Side-chain replacements in a minibinder against a polyketide dehydratase

The binder covered two neighboring features of its target, a polyketide dehydratase from Actinomycetes: a helix bearing leucines and glutamines, and the exposed edge of a β-strand. The last strand of the 63-residue minibinder paired with that edge through backbone hydrogen bonds, while several of its side chains rested against the helix.

Target sequence: MFLRSMFAVSAEMGALSGHLPERGLIPGVILPGSHTMQAFAQSGVLLYQLSSAPLADDEATLVGTVKSRFLAPVVPGDQVVLDVRADRHSGRTFAFSAGVTVAGRPVAAFRGAMSRVRLDPAGARPW

Starting binder: REVELRLSLAEVFRIRVFADGEEIELDEEKPERDGGRLFHVVRLTPPDGARSIRVVLEVRDDR

Modelled complex:
Amino acid sequence: MFLRSMFAVSAEMGALSGHLPERGLIPGVILPGSHTMQAFAQSGVLLYQLSSAPLADDEATLVGTVKSRFLAPVVPGDQVVLDVRADRHSGRTFAFSAGVTVAGRPVAAFRGAMSRVRLDPAGARPW
Amino acid sequence: REVELRLSLAEVFRIRVFADGEEIELDEEKPERDGGRLFHVVRLTPPDGARSIRVVLEVRDDR
């Protein structure tokens, strides 16, 4: 049984970058910070899945908060390194954080939390 | 037990993942289109008890 989680949230975040002409890139223009935040959230879900029991078919992870600092631009061709850590894993709540670097220079920092939730088939709603 | 992850980072060329300092081998498939968006589909077998990961993303100019 495959675990399927969270990436519906990240798919919506990815759509924000598509409003720019030519993939939103102007020479020297930054990768939007929303993409780095999306990478952080997806990396947190990955870390959670690497450290937790598999989700049931009626469960999902829901990222509830993200605090972010954007420190420097990311441009095409950069190699972005996210160092993601589990800060707290208590019950159904998972707190995680990341430093983000390019060539050793900080470009962003994130803190976030997610919850393991059971979907209500009759009443589930998107945020 | 195998985990399937769909990573919707269209500008990303390559993904590498390290758990507690050891690289996880990824069974990465060709990107799939879903709703006009590209997904990197990654399959892996989770190691037990990872407390940290490093994710390395190569950003490309997709022109």

All structures and binding outcomes here were computed from models, not measured. Each variant was built from and compared with the reference, meaning the best design so far. Replacements always refer to binder positions.

1. With L5F, the binder was expected to bind more tightly. Leu5, in its first strand, had touched only Leu46 of the target helix, whereas Phe5 also reached Gln42 and Ser43. The pose shifted, bringing binder Leu7 against target Gln38 and Ala39. The broad ring probably seated this strand better along the helix, and the variant became the reference.

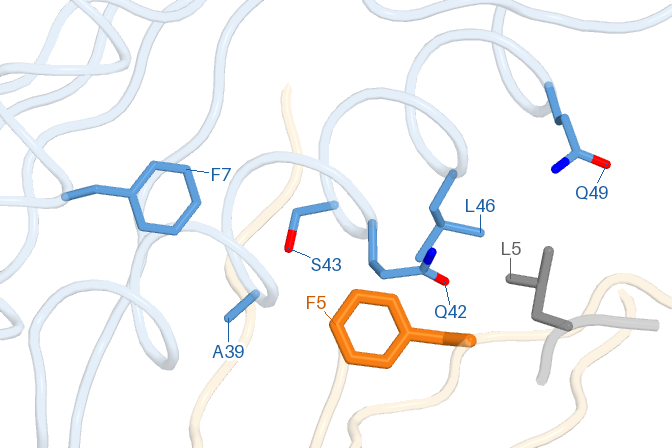
L5F beside target Gln42, Ser43 and Leu46, with the old side chain in gray, the new one in orange and target residues in blue. Only one of the repeated predictions is pictured each time, with dashes for its possible hydrogen bonds; only those that persist from model to model count as bonds in the text.

2. The I53V variant was predicted to be neither stronger nor weaker than the reference, which stayed in place. In the binder's pairing strand, the shorter valine gave up target Ser43 and Leu46 but kept Leu47 and Val84, including the backbone bond to Val84. The remaining nonpolar contact apparently sufficed.

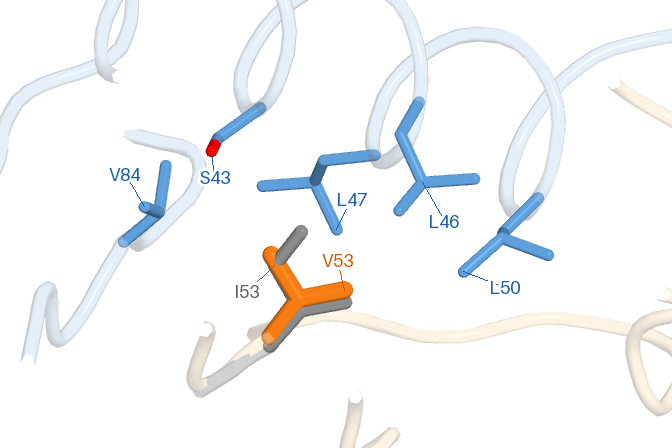
I53V among target Ser43, Leu46, Leu47 and Val84.

3. F5D was annotated as sharply reducing predicted affinity. Phe5 had covered target Gln42, Ser43 and Leu46, but with aspartate the binder could not be placed reliably. A small charged group is likely a poor substitute for a ring lying against leucine.

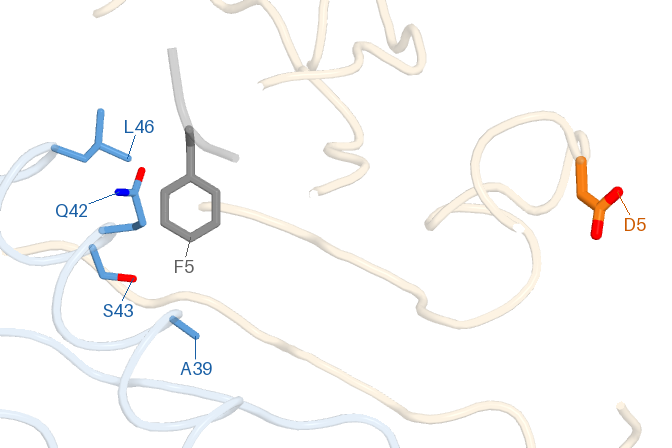
F5D near target Gln42, Ser43 and Leu46, with the variant laid onto the reference pose.

4. With E58Q, binding was expected to be about as tight as before. Glu58, in the pairing strand, had only grazed the target, while glutamine formed hydrogen bonds to target Gln79 and the backbone of Gly77 and Asp78. Such bonds may gain little over bonds to water, and binder Ser8 lost one to target Gln38. The replacement was not kept.

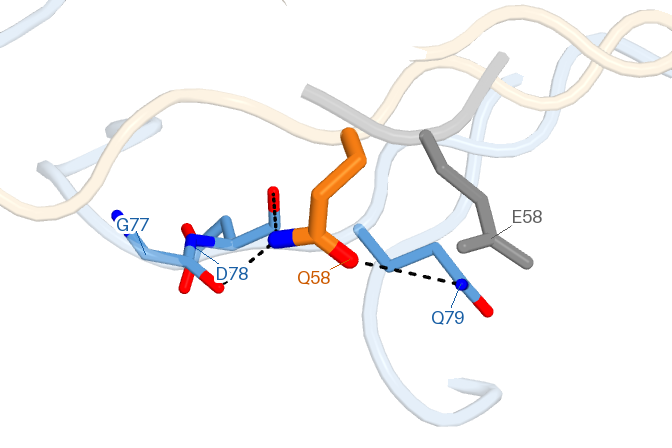
E58Q beside target Gly77, Asp78 and Gln79.

5. The variant combining E11L, G49A and R54M was modelled as a far weaker binder. In the binder's loops, Leu11 added contact with target Met13, and Ala49 lost glycine's backbone bond to target Leu50. In the pairing strand, Met54 still touched target Val81 but could not replace arginine's salt bridge to Asp83. The pose also shifted. Either lost bond could have mattered, but their effects were not separated.

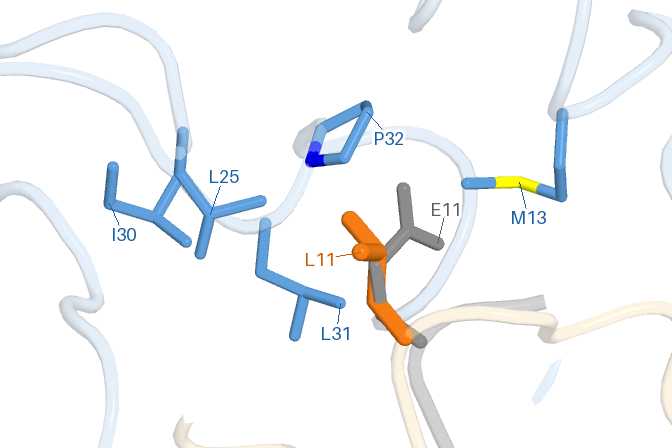
E11L near target Met13 and Leu31, with the old binder laid onto the new pose.

6. The computed annotation for V55A was affinity-reducing. Alanine, midway along the pairing strand, kept both the backbone bond and the contact with target Leu82. However, the binder moved, and its Leu7 and Ser8 lost contacts with target Gln38. Valine's bulk and preference for β-strands may have helped hold the pose.

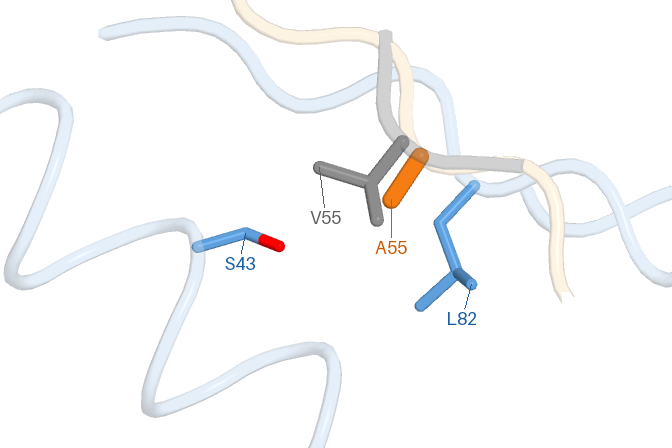
V55A beside target Ser43 and Leu82.

7. With L57Q, the binder was expected to bind much less tightly. This strand position kept its backbone bond to target Val80 but lost contact with Leu82. In the shifted pose, binder Phe5 and Leu7 also lost contacts on the helix. A polar amide probably suited these hydrophobic surroundings poorly.

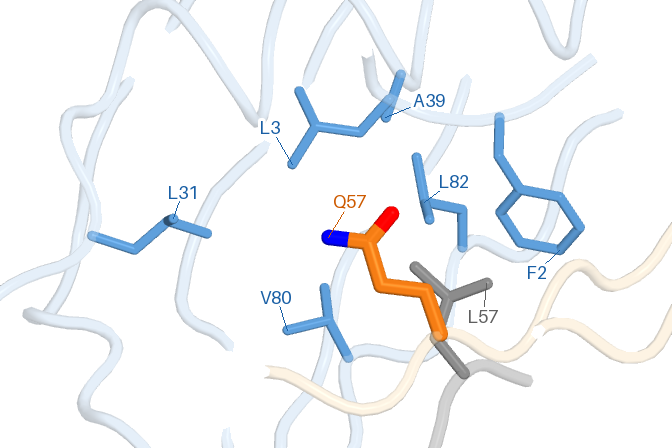
L57Q among target Leu31, Ala39, Val80 and Leu82.

8. The variant carrying F5L, S52E and I53V was predicted to be the weaker binder. Glu52 lay against target Arg85, which serine had only brushed, but Leu5 gave up target Gln42 and Ser43, and Val53 packed only against target Leu47. Since the first variant had isolated position 5, losing the ring was the likeliest cause.

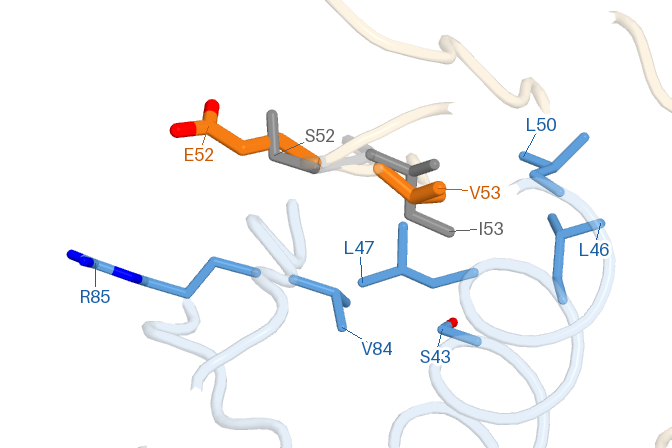
I53V and S52E near target Leu46, Leu47, Val84 and Arg85.

9. S52D was annotated as lowering predicted affinity. At the start of the pairing strand, aspartate, like serine, scarcely met target Leu47, Val84 and Arg85, and it formed no salt bridge with the arginine. Binder Phe5 and Leu7 lost helix contacts, though nothing at position 52 explained why.

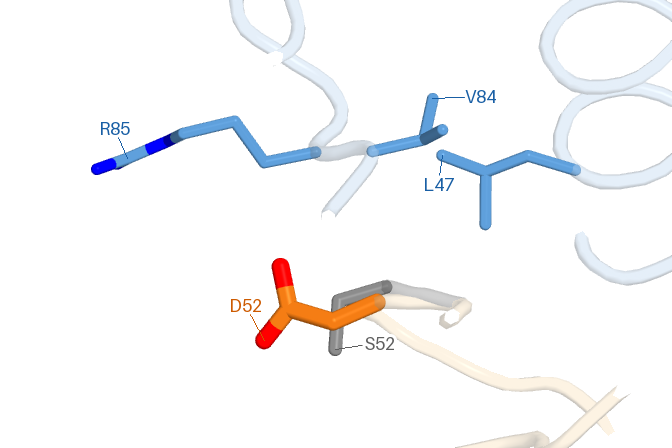
S52D beside target Leu47, Val84 and Arg85.

10. With A50V, tighter binding was expected. Both side chains, in the loop before the pairing strand, rested on target Leu50, and the larger valine plausibly covered it better. Binder Gly49 lost its backbone bond to that leucine, while binder Arg60 gained one to target Gly77. This variant became the reference.

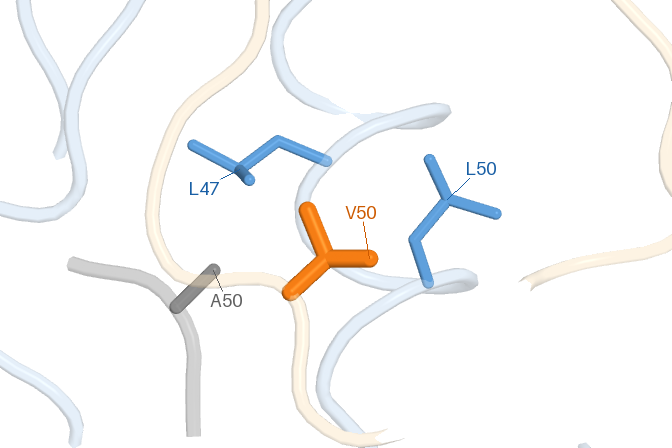
A50V beside target Leu47 and Leu50.

11. The variant with V17I, S52E and D61P was computed to be the stronger binder. Ile17, in the second strand, retained valine's contact with target Leu46, and Glu52 settled against target Arg85. Pro61, in the tail, touched target Gly77 more lightly than aspartate had. No single replacement could be credited, and all three were carried forward.

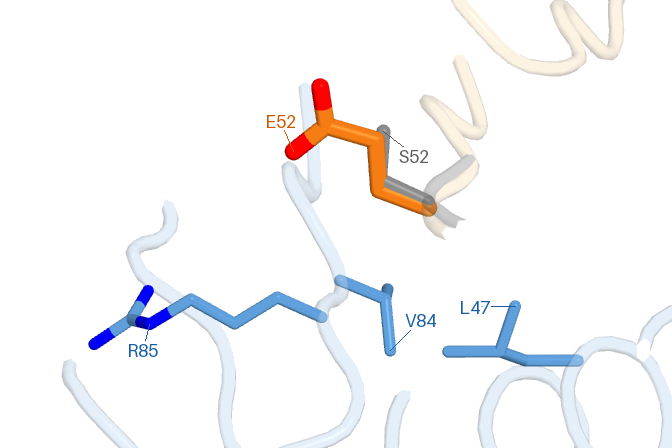
S52E beside target Leu47, Val84 and Arg85.

12. The prediction for I24M was affinity-reducing. Ile24, in a binder loop, had only skimmed target Leu50, and methionine made no lasting contact. Binder Leu7 also lost target Gln42. The branched isoleucine may have supported the binder's own fold, but the contacts left the cause uncertain.

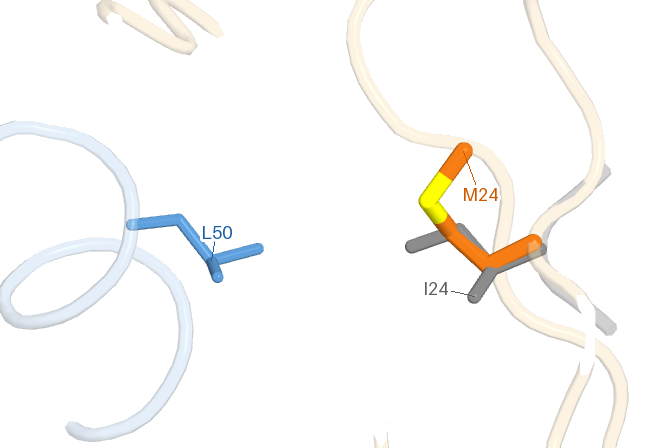
I24M near target Leu50.

13. With L9I, the binder was expected to hold the target more tightly. This loop position lay against target His35 both before and after, so the contacts did not explain the gain. Isoleucine branches closer to the backbone and may have steadied the loop. It joined the reference.

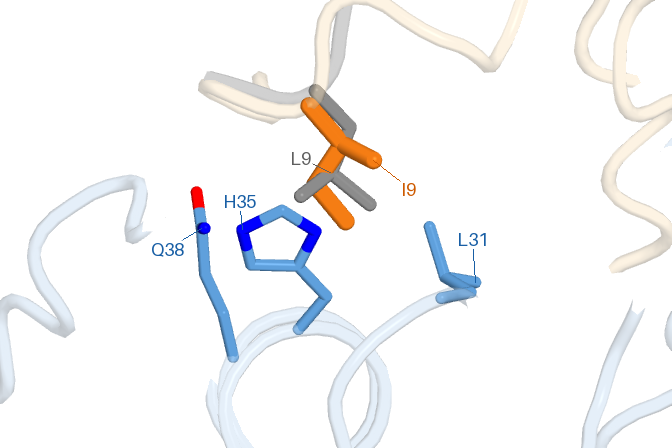
L9I near target Leu31, His35 and Gln38.

14. The variant combining P47E, E58Q and V59L was modelled as the weaker binder. In the pairing strand, Gln58 formed hydrogen bonds to target Gly77 and Gln79. Leu59 reached target Leu31 and Val80 but lost the backbone bond to Gly77. Loop residue Glu47 hardly met target Leu50, and binder Pro46 lost its contact there. The added contacts evidently did not offset the combined costs.

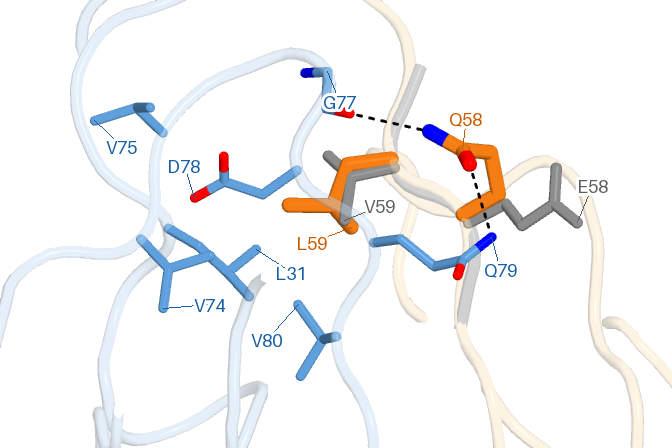
V59L and E58Q near target Leu31, Gly77, Asp78, Gln79 and Val80.

15. Together, R1L, V56E and D62F were annotated as reducing predicted affinity. At the binder's N-terminus, Leu1 traded a salt bridge with target Asp57 for contact with target Pro54. Glu56 added a hydrogen bond to target Gln79, and Phe62, in the tail, reached target Val29. The lost salt bridge or the new charge against target Val81 might have been responsible, but neither was tested alone.

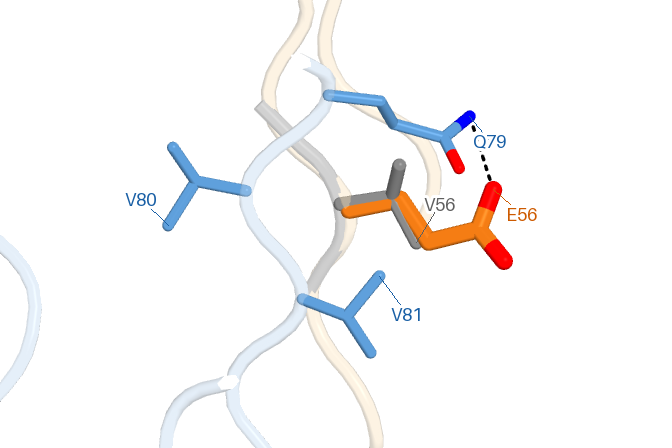
V56E beside target Gln79, Val80 and Val81.

16. With E4V, L7S and I17L, much looser binding was expected. Binder position 4 stayed peripheral. Ser7 replaced leucine's packing against target Gln38, Ala39 and Gln42 with a hydrogen bond to Gln42, Leu17 drew back from target Leu46, and the pose shifted. Thinner nonpolar cover of the helix was a plausible shared cause.

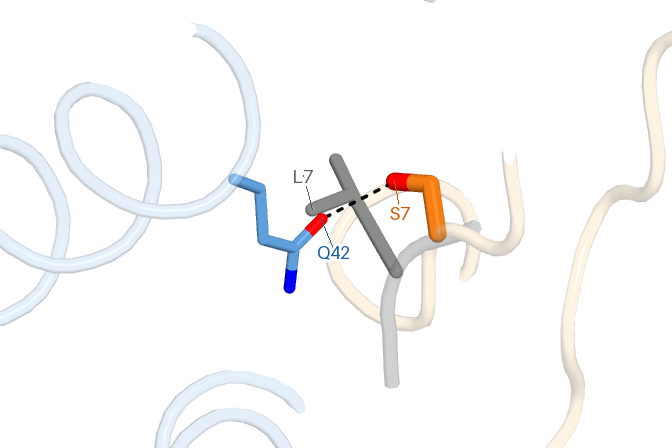
L7S beside target Gln42, with the old binder laid onto the new pose.

17. The variant with P47E alone was predicted to be weaker than the reference. Neither proline nor glutamate did more than graze target Leu50, so direct contacts offered no explanation. Proline restricts the backbone and may have shaped the loop leading into the pairing strand.

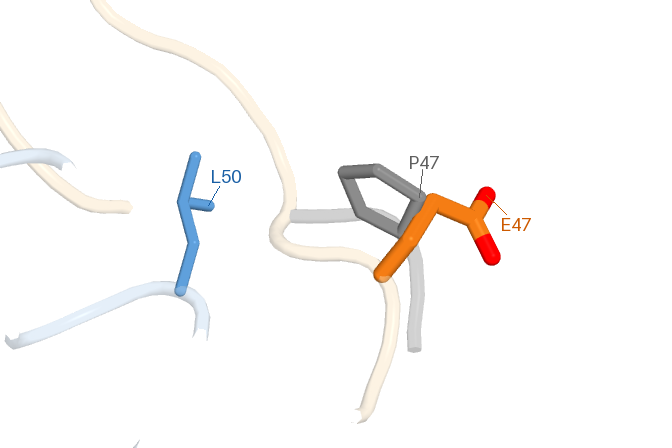
P47E near target Leu50.

18. The computed annotation for P47I was affinity-reducing. Isoleucine also hardly reached target Leu50, while binder Pro46 lost that leucine and binder Leu7 lost target Gln42. Both a charged and a nonpolar replacement had now fallen short, suggesting that proline's backbone geometry mattered.

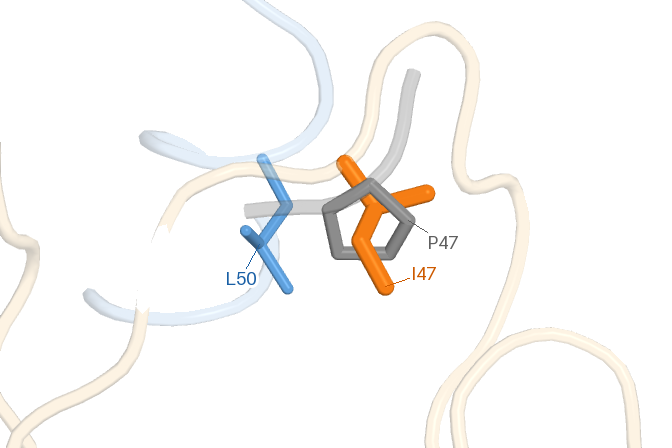
P47I near target Leu50.

19. With I53V, this time in the updated reference, the binder was expected to bind about as tightly. Valine again kept target Leu47 and Val84 while giving up Ser43 and Leu46, so isoleucine's extra carbon seemed dispensable. The reference kept Ile53.

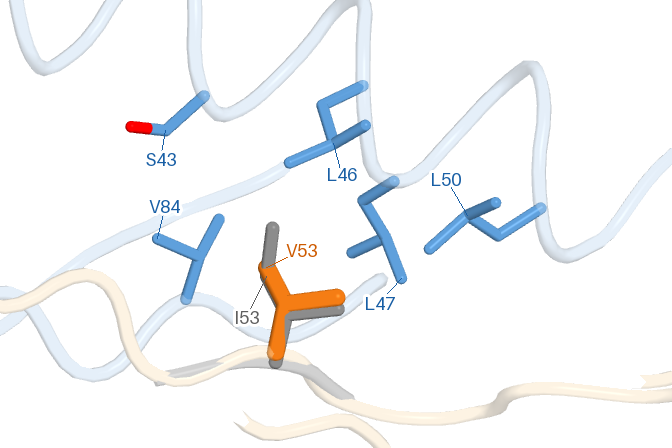
I53V among target Ser43, Leu46, Leu47, Leu50 and Val84.

The best design overall was variant 13, carrying L5F, L9I, V17I, A50V, S52E and D61P. It was predicted to bind far better than the starting design, and its interface was modelled with confidence.

Final binder: REVEFRLSIAEVFRIRIFADGEEIELDEEKPERDGGRLFHVVRLTPPDGVREIRVVLEVRPDR

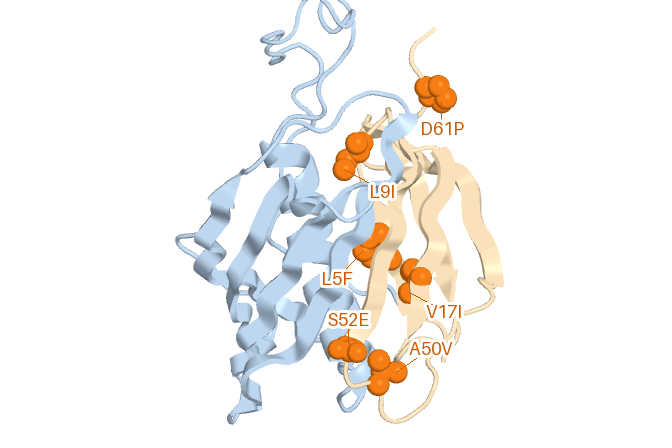
The final complex, with the target in pale blue, the binder in pale orange and side chains that differ from the start as orange spheres.

The predictions favored a binder that paired its backbone with the target's edge from Gly77 to Val84 and supported that pairing with nonpolar side chains. These were isoleucine or valine at binder position 53, valine at 55 and leucine at 57. Along the target helix, they favored an aromatic ring at binder position 5, isoleucine at 9 and valine at 50. Binder Pro47 and Ile24 were worth keeping despite little direct contact. Support for binder Leu7, Ile17, Glu52 and Pro61, and for the salt bridges from binder Arg1 and Arg54, came only from combined replacements and was less certain.

The predictions disfavored aspartate at binder positions 5 and 52, a polar side chain at 57, a smaller one at 55 and the loss of proline at 47. New side-chain hydrogen bonds around target Gln79 brought no predicted gain, so the modelled preference was for close hydrophobic packing on the helix beside an intact strand pairing.